Biochemist: Which surface of the target does this binder cover?

Structural biologist: A patch of loops, short helices and strands on the 3-hydroxymyristoyl/3-hydroxydecanoyl-(acyl carrier protein) dehydratase from Oxalobacteraceae. All structures and outcomes here are computed predictions, with no measurements behind them.

Biochemist: The target sequence is: MNTLTLHIPPDHPSFAGHFPGMPITPGVVLLDLALHAIAAQLQLDLQHCQIRNLKFLNPVLPDTHLILHYEMNASGTVQFDIMDQQRVAATGVFHA

The starting 89-residue minibinder is: SEKEIVKGLFALFSLIIKKYLNRIEKPSDLIIVFGGDPERQKKILKEQLKFIIKYEDKLLEEFEKEGLGKDFKRIMKLIKEYLKELENQ

Here is the predicted structure of the unmutated complex.
Amino acid sequence: MNTLTLHIPPDHPSFAGHFPGMPITPGVVLLDLALHAIAAQLQLDLQHCQIRNLKFLNPVLPDTHLILHYEMNASGTVQFDIMDQQRVAATGVFHA
Amino acid sequence: SEKEIVKGLFALFSLIIKKYLNRIEKPSDLIIVFGGDPERQKKILKEQLKFIIKYEDKLLEEFEKEGLGKDFKRIMKLIKEYLKELENQ
Repeated sequence: MNTLTLHIPPDHPSFAGHFPGMPITPGVVLLDLALHAIAAQLQLDLQHCQIRNLKFLNPVLPDTHLILHYEMNASGTVQFDIMDQQRVAATGVFHA
Repeated sequence: SEKEIVKGLFALFSLIIKKYLNRIEKPSDLIIVFGGDPERQKKILKEQLKFIIKYEDKLLEEFEKEGLGKDFKRIMKLIKEYLKELENQ
């Protein structure tokens, strides 16, 4: 049972340019926040991280609280899902 | 304001260039930037790509100051290719 909470900060610098009148968390910002939260929990170094099977399924508004589900296998690969309530916002796999 | 927009886009593309550039090699890889589902959100995606292209020259000026102009040009080429693909569907 590997879960974490993640808050999308409402003042992230990229939000002003993405996009006026439609404030949606950029996919790469969502990914970066999620990877750092999981890596901190697992004490992983992201310097040479490889990401695979990345899909963004639902948009995430700024100032949203998310649930991260993740699982690391024996080879050190981490599968993750980013949940916005009952919706999957994003899913993917990374290897540190 | 235009200044804030350029700062925001610069922050976004700085993150991409510095941490995720090797993940973006073809136009479809740009999904990492935008999120969402391009099949369902094609019209909005086209407008987002056009919006970014509008600020290309100003963003290039900023990235050249940091030695990242070549990387930014590569991403802009992919953005333009992606827009062409979406317009031809």

What does Leu9Tyr do in the binder's first helix?

Structural biologist: It is predicted to be tolerated, with no real change. Leucine rests against target Gly17, whereas tyrosine only grazes target Phe19. Binder Ile5 picks up Gly17, perhaps compensating. The starting sequence remains the working design.

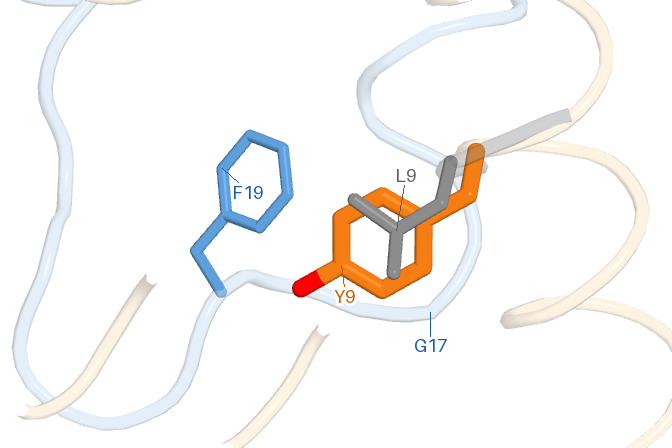
Leu9Tyr near target Gly17 and Phe19, with the old side chain gray, the new one orange and target residues blue. Only one of the repeated predictions is pictured each time, with dashes for its possible hydrogen bonds; the discussion ignores those that don't recur across predictions.

Biochemist: And Tyr20Leu+Phe51Ile, in the first and third helices?

Structural biologist: That pair is predicted to be damaging. Tyr20 touches target Val28, Leu31 and Ile51 and hydrogen-bonds to Asp32; leucine keeps only Val28. Binder position 51 keeps target Pro20 but loses Phe19. Either missing ring could be responsible.

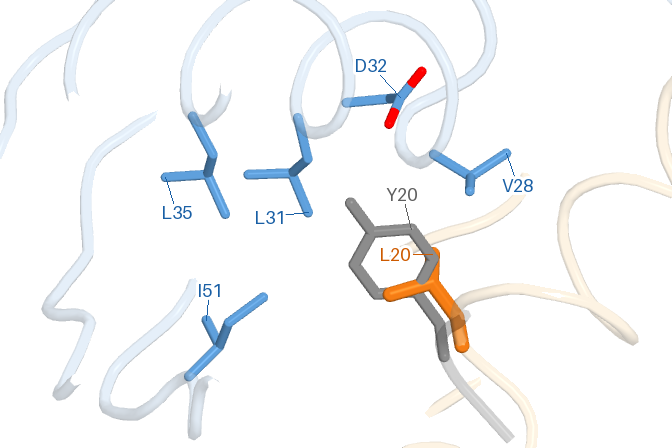
Tyr20Leu beside target Val28, Leu31, Asp32 and Ile51.

Biochemist: What about Ile5Val+Gly36Leu, in the first helix and a loop?

Structural biologist: Predicted to be advantageous, this becomes the working design. Position 5 shifts from target Pro20 to Gly17, and Leu36 brushes target Ile24 and Phe56. Binder Phe34 and Arg40 gain hydrogen bonds to the backbones of target Gly27 and Leu57, respectively. The binder may sit better overall, but neither substitution can take sole credit.

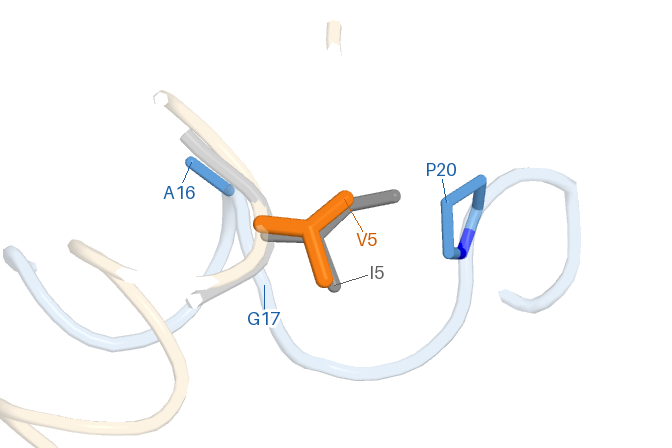
Ile5Val near target Ala16, Gly17 and Pro20.

Biochemist: How does Tyr20His fare on that background?

Structural biologist: It is predicted to be damaging. Histidine still touches target Val28 and hydrogen-bonds to Asp32, but no longer packs against the latter. Binder Leu15 also loses target Val29 and Asp32, suggesting that tyrosine's size matters alongside its hydrogen bond.

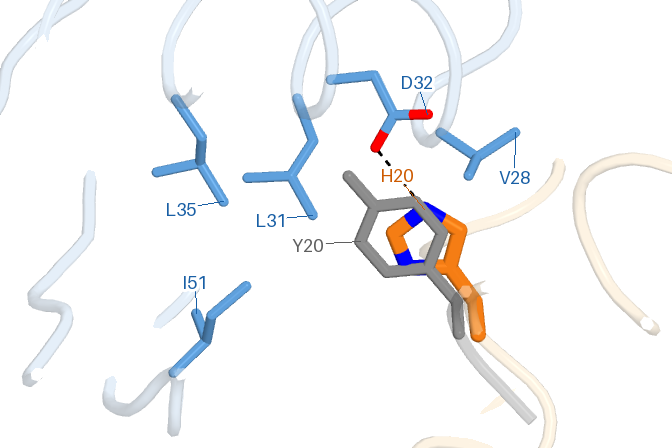
Tyr20His beside target Val28 and Asp32.

Biochemist: And Phe34Met+Ile44Ala, in the second and third helices?

Structural biologist: Together they are predicted to be damaging. Position 34 loses its backbone hydrogen bond to target Gly27, and alanine hardly reaches target Met22, which isoleucine covers. A side chain can influence where its backbone sits, so either change may contribute.

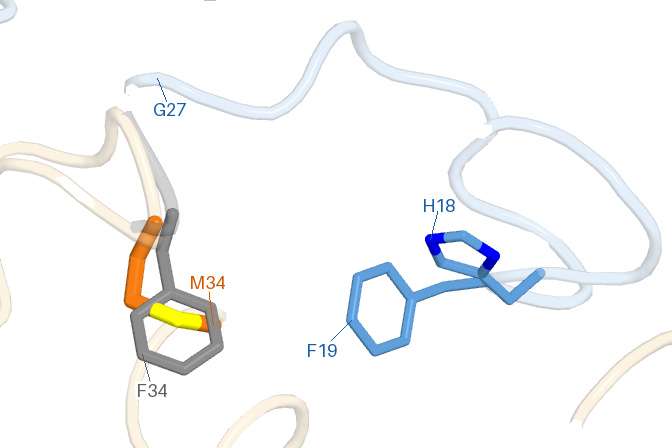
Phe34Met near target His18, Phe19 and Gly27.

Biochemist: What happens with Leu12Tyr+Leu15Tyr, both in the first helix?

Structural biologist: This design is predicted to be severely damaging. Tyr12 keeps target Ser14 and Pro26 and adds His18, while Tyr15 trades target Val29 and Asp32 for His12. Binder Ala11, Tyr20 and Arg23 lose packing too, as though the larger rings displace the helix.

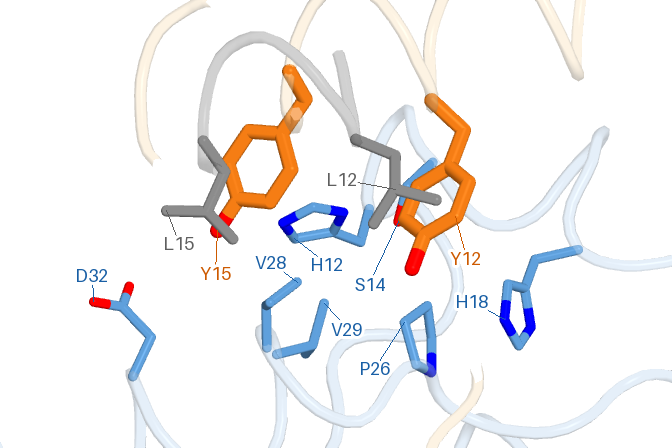
Leu12Tyr+Leu15Tyr among target His12, Ser14, His18, Pro26, Val29 and Asp32.

Biochemist: And Tyr20Met+Gly35Asn?

Structural biologist: The combination is predicted to be severely damaging. Methionine lies against target Val28 and Asp32 without tyrosine's hydrogen bond. In the binder's loop, Asn35 gains packing with target Ile24 and Phe56 and a hydrogen bond to the Thr25 backbone. Losing the hydroxyl, or glycine's flexibility, may outweigh those gains.

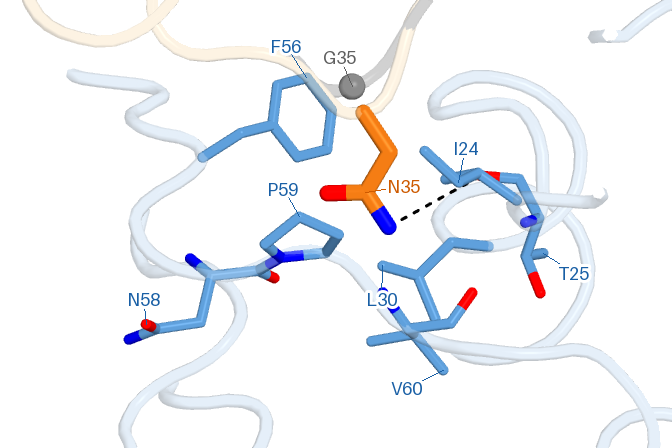
Gly35Asn near target Ile24, Thr25 and Phe56.

Biochemist: What does Val5Glu do?

Structural biologist: It is predicted to be damaging. The side chain moves from target Gly17 to Pro20, and binder Ile44 swaps target Met22 for Phe19. Glutamate finds no charged partner, so a nonpolar residue probably suits this loop better.

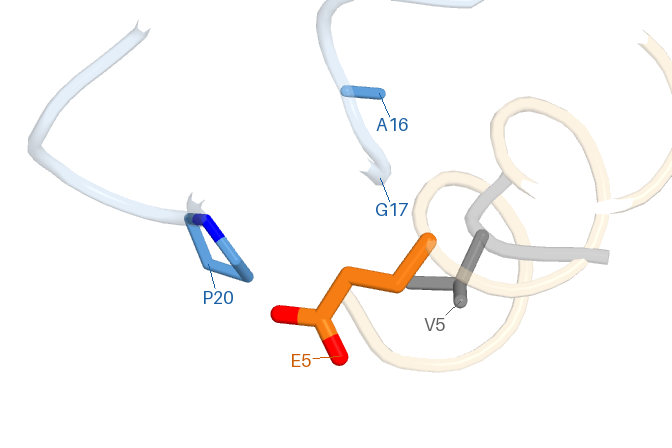
Val5Glu near target Gly17 and Pro20.

Biochemist: And Leu15Lys?

Structural biologist: Lysine there is predicted to be damaging. It forms a salt bridge with target Asp32, but of leucine's packing against Val28, Val29 and Asp32, it retains only Val28. The charge pair apparently cannot repay the lost nonpolar fit.

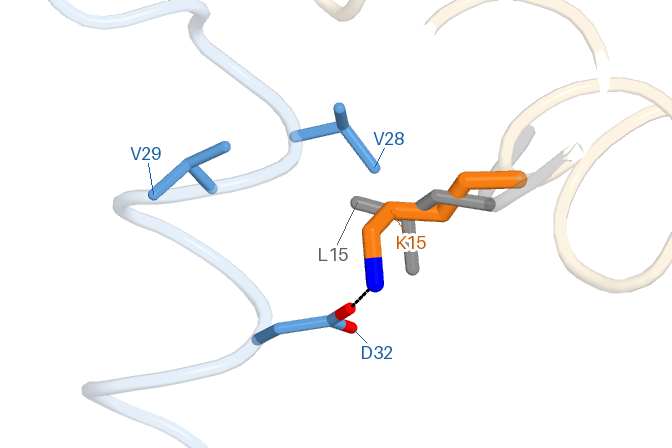
Leu15Lys beside target Val28, Val29 and Asp32.

Biochemist: How about Leu15Tyr+Ile44Pro?

Structural biologist: That is predicted to be severely damaging. Tyr15 hydrogen-bonds to target Asp32 but loses Val29. Pro44 still meets target Met22, although proline lacks the amide hydrogen that helices rely on. Crowding or helix distortion could each play a part.

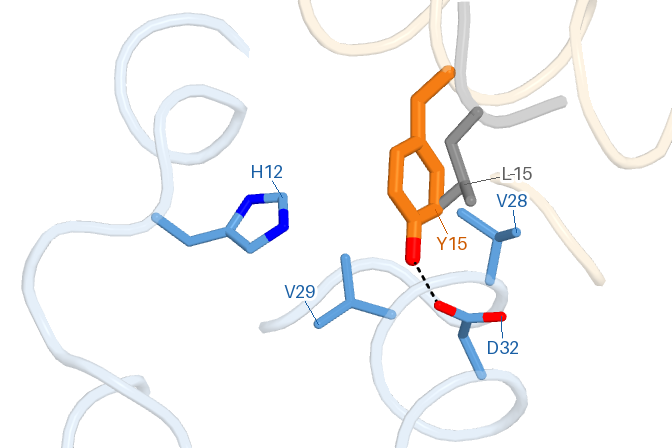
Leu15Tyr beside target Val28, Val29 and Asp32.

Biochemist: And Phe51Asn+Ile52Tyr, in the third helix?

Structural biologist: These substitutions are predicted to be damaging. Both original residues lean on target Phe19. Their replacements leave it, with Asn51 hydrogen-bonding to the target's Gly17 backbone and Tyr52 to its His18. Polar contacts seem a poor exchange for covering that ring.

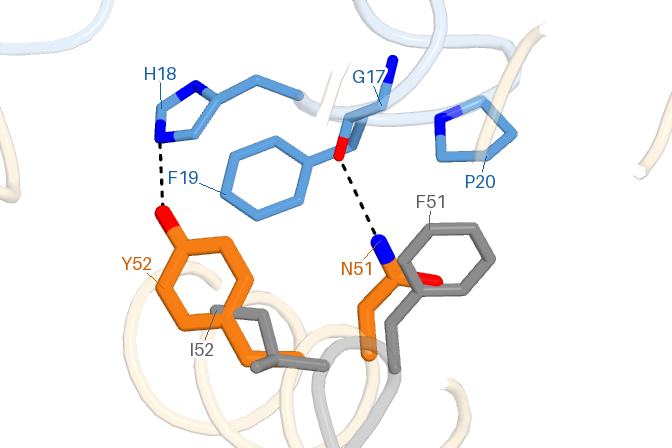
Phe51Asn+Ile52Tyr near target Gly17, His18, Phe19 and Pro20.

Biochemist: What comes of Leu15Phe+Leu36Ser?

Structural biologist: The pair is predicted to be severely damaging. Phe15 loses target Val29, Ser36 loses a light touch on target Ile24, and binder Phe34 loses its bond to target Gly27. Every replacement of Leu15 so far gives up Val29, which suggests a shape requirement, though serine may contribute here.

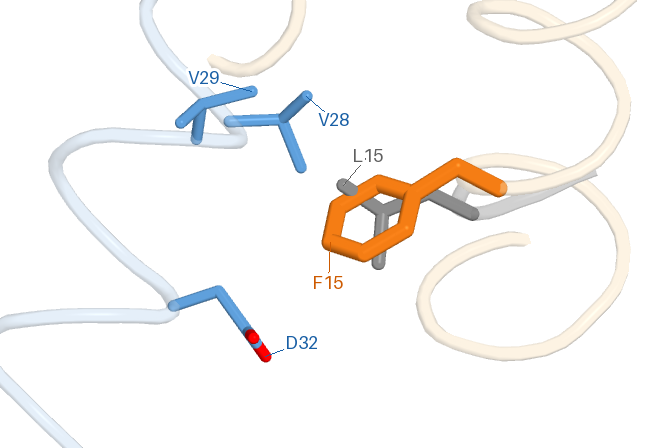
Leu15Phe beside target Val28, Val29 and Asp32.

Biochemist: And Ile16Val+Glu62Lys, in the first and third helices?

Structural biologist: This is predicted to be advantageous, and both substitutions join the working design. Valine keeps the contact with target Val28, while binder Val33 gains a backbone hydrogen bond to that same residue. A smaller side chain may let the second helix settle closer. Position 62 has no consistent target contact before or after, but an indirect effect remains possible.

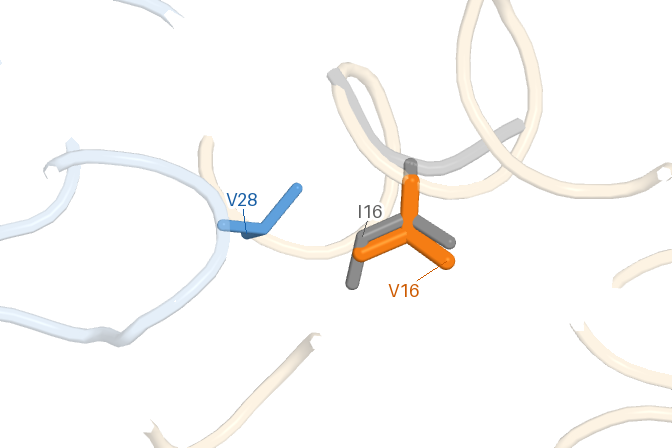
Ile16Val beside target Val28.

Biochemist: What about Ile32Tyr+Gln48Phe, in the second and third helices?

Structural biologist: They are predicted to be severely damaging. Tyr32 keeps the backbone bond to target Val28 and the packing with Leu31 and Leu54, while Phe48 adds target His18 to Phe19. Binder Val5 and Gln41 lose contacts, but that hardly explains so large a drop.

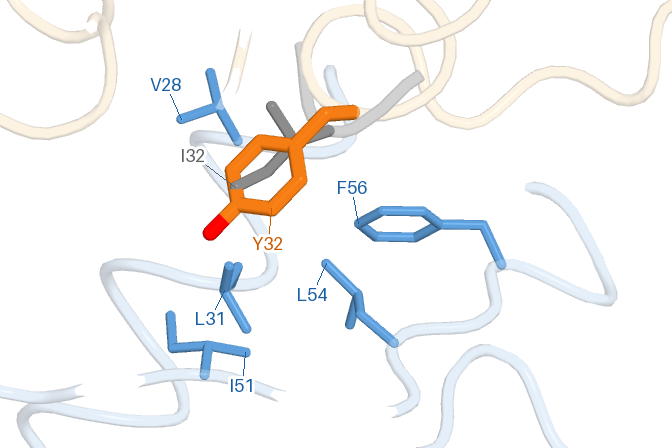
Ile32Tyr among target Val28, Leu31 and Leu54.

Biochemist: And Arg23Gln, in the first helix?

Structural biologist: Glutamine is predicted to be advantageous and enters the working design. Like arginine, it hydrogen-bonds to the backbone of target Cys49 and touches Ile51, but it also bonds to the Ile51 backbone. Its amide can both donate and accept hydrogen bonds, which plausibly suits this strand.

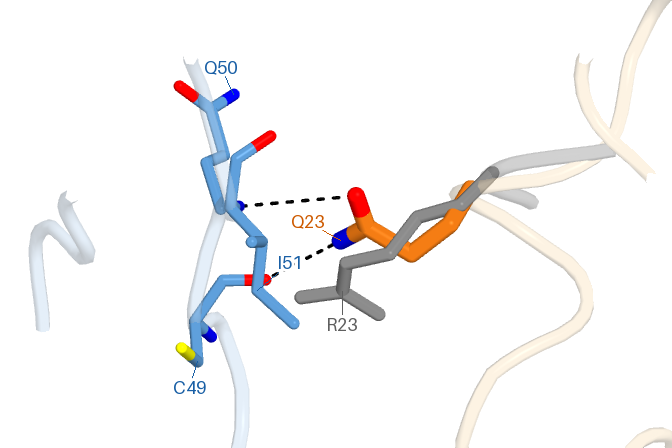
Arg23Gln alongside target Cys49, Gln50 and Ile51.

Biochemist: How does Leu15Gln+Ile32Val compare?

Structural biologist: It is predicted to be severely damaging. Gln15 hydrogen-bonds to the backbone of target Val28 but gives up Val29 and Asp32, and the shorter Val32 no longer reaches target Leu31. Both thin the nonpolar packing, and their effects cannot be separated.

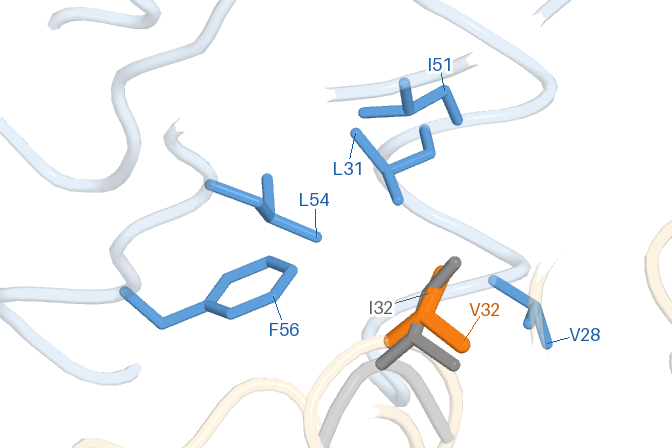
Ile32Val among target Val28, Leu31 and Leu54.

Biochemist: And Leu12Asp?

Structural biologist: Aspartate is predicted to be damaging. It keeps target Ser14 and Pro26 and adds hydrogen bonds to Ser14 and His18, yet binder Ala11 loses target Pro13 and Ser14, and Phe34 loses its backbone bond. Partly burying a charge probably costs more than the new bonds return.

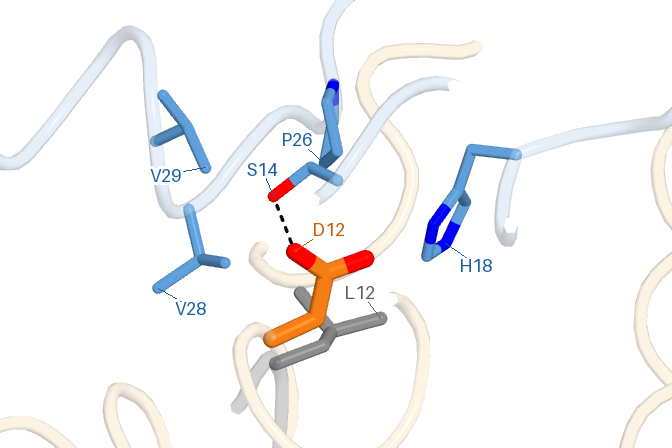
Leu12Asp near target Ser14, His18 and Pro26.

Biochemist: What does Gln48Tyr do?

Structural biologist: It is predicted to be tolerated, with no clear gain, so the working design stands. Either side chain rests on target Phe19, although binder Leu12 loses target Ser14. That an aromatic ring fits here hints, without proving it, that Ile32Tyr is the costlier half of Ile32Tyr+Gln48Phe.

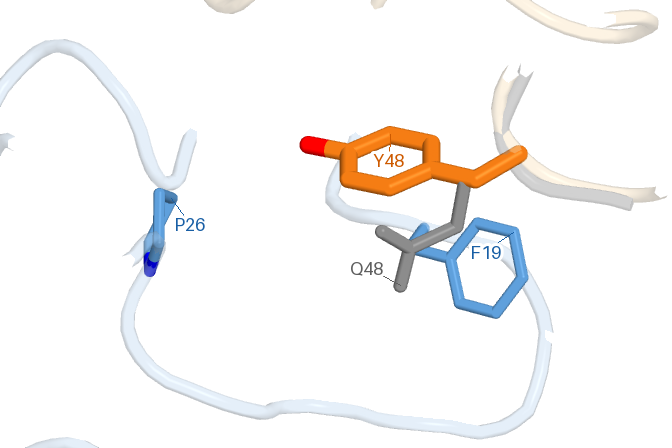
Gln48Tyr near target Phe19 and Pro26.

Biochemist: Which design comes out best overall?

Structural biologist: The one carrying Ile5Val+Ile16Val+Arg23Gln+Gly36Leu+Glu62Lys. Together these are predicted to be strongly advantageous over the start, with a confidently modelled interface. Its sequence is: SEKEVVKGLFALFSLVIKKYLNQIEKPSDLIIVFGLDPERQKKILKEQLKFIIKYEDKLLEKFEKEGLGKDFKRIMKLIKEYLKELENQ

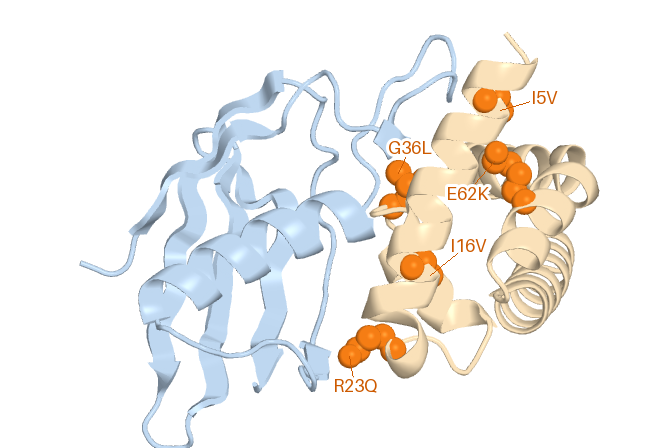
The final complex, with the target pale blue, the binder pale orange and side chains that differ from the start as orange spheres.

Biochemist: So what does this target want from a binder?

Structural biologist: The predictions favor a first helix that lays moderately sized aliphatic side chains over target Pro26, Val28 and Val29: leucines at 12 and 15 and valine at 16, with another valine at 5 beside target Gly17. Binder Lys19 and Tyr20 engage target Asp32 through a salt bridge and a hydrogen bond, and Gln23 pairs with the target backbone at Cys49 and Ile51.

They also favor backbone hydrogen bonds from binder residues 32 to 34 to target Gly27 and Val28, with Ile32 against target Leu31 and Leu54. Binder Phe51 and either glutamine or tyrosine at 48 cover target Phe19.

They disfavor acidic residues at 5 and 12, lysine at 15 and histidine at 20. Paired substitutions also argue, less directly, against rings at 15, other replacements of Tyr20 or Phe51, and resizing Ile32. In these models, a new polar contact tends to help only when the existing packing survives.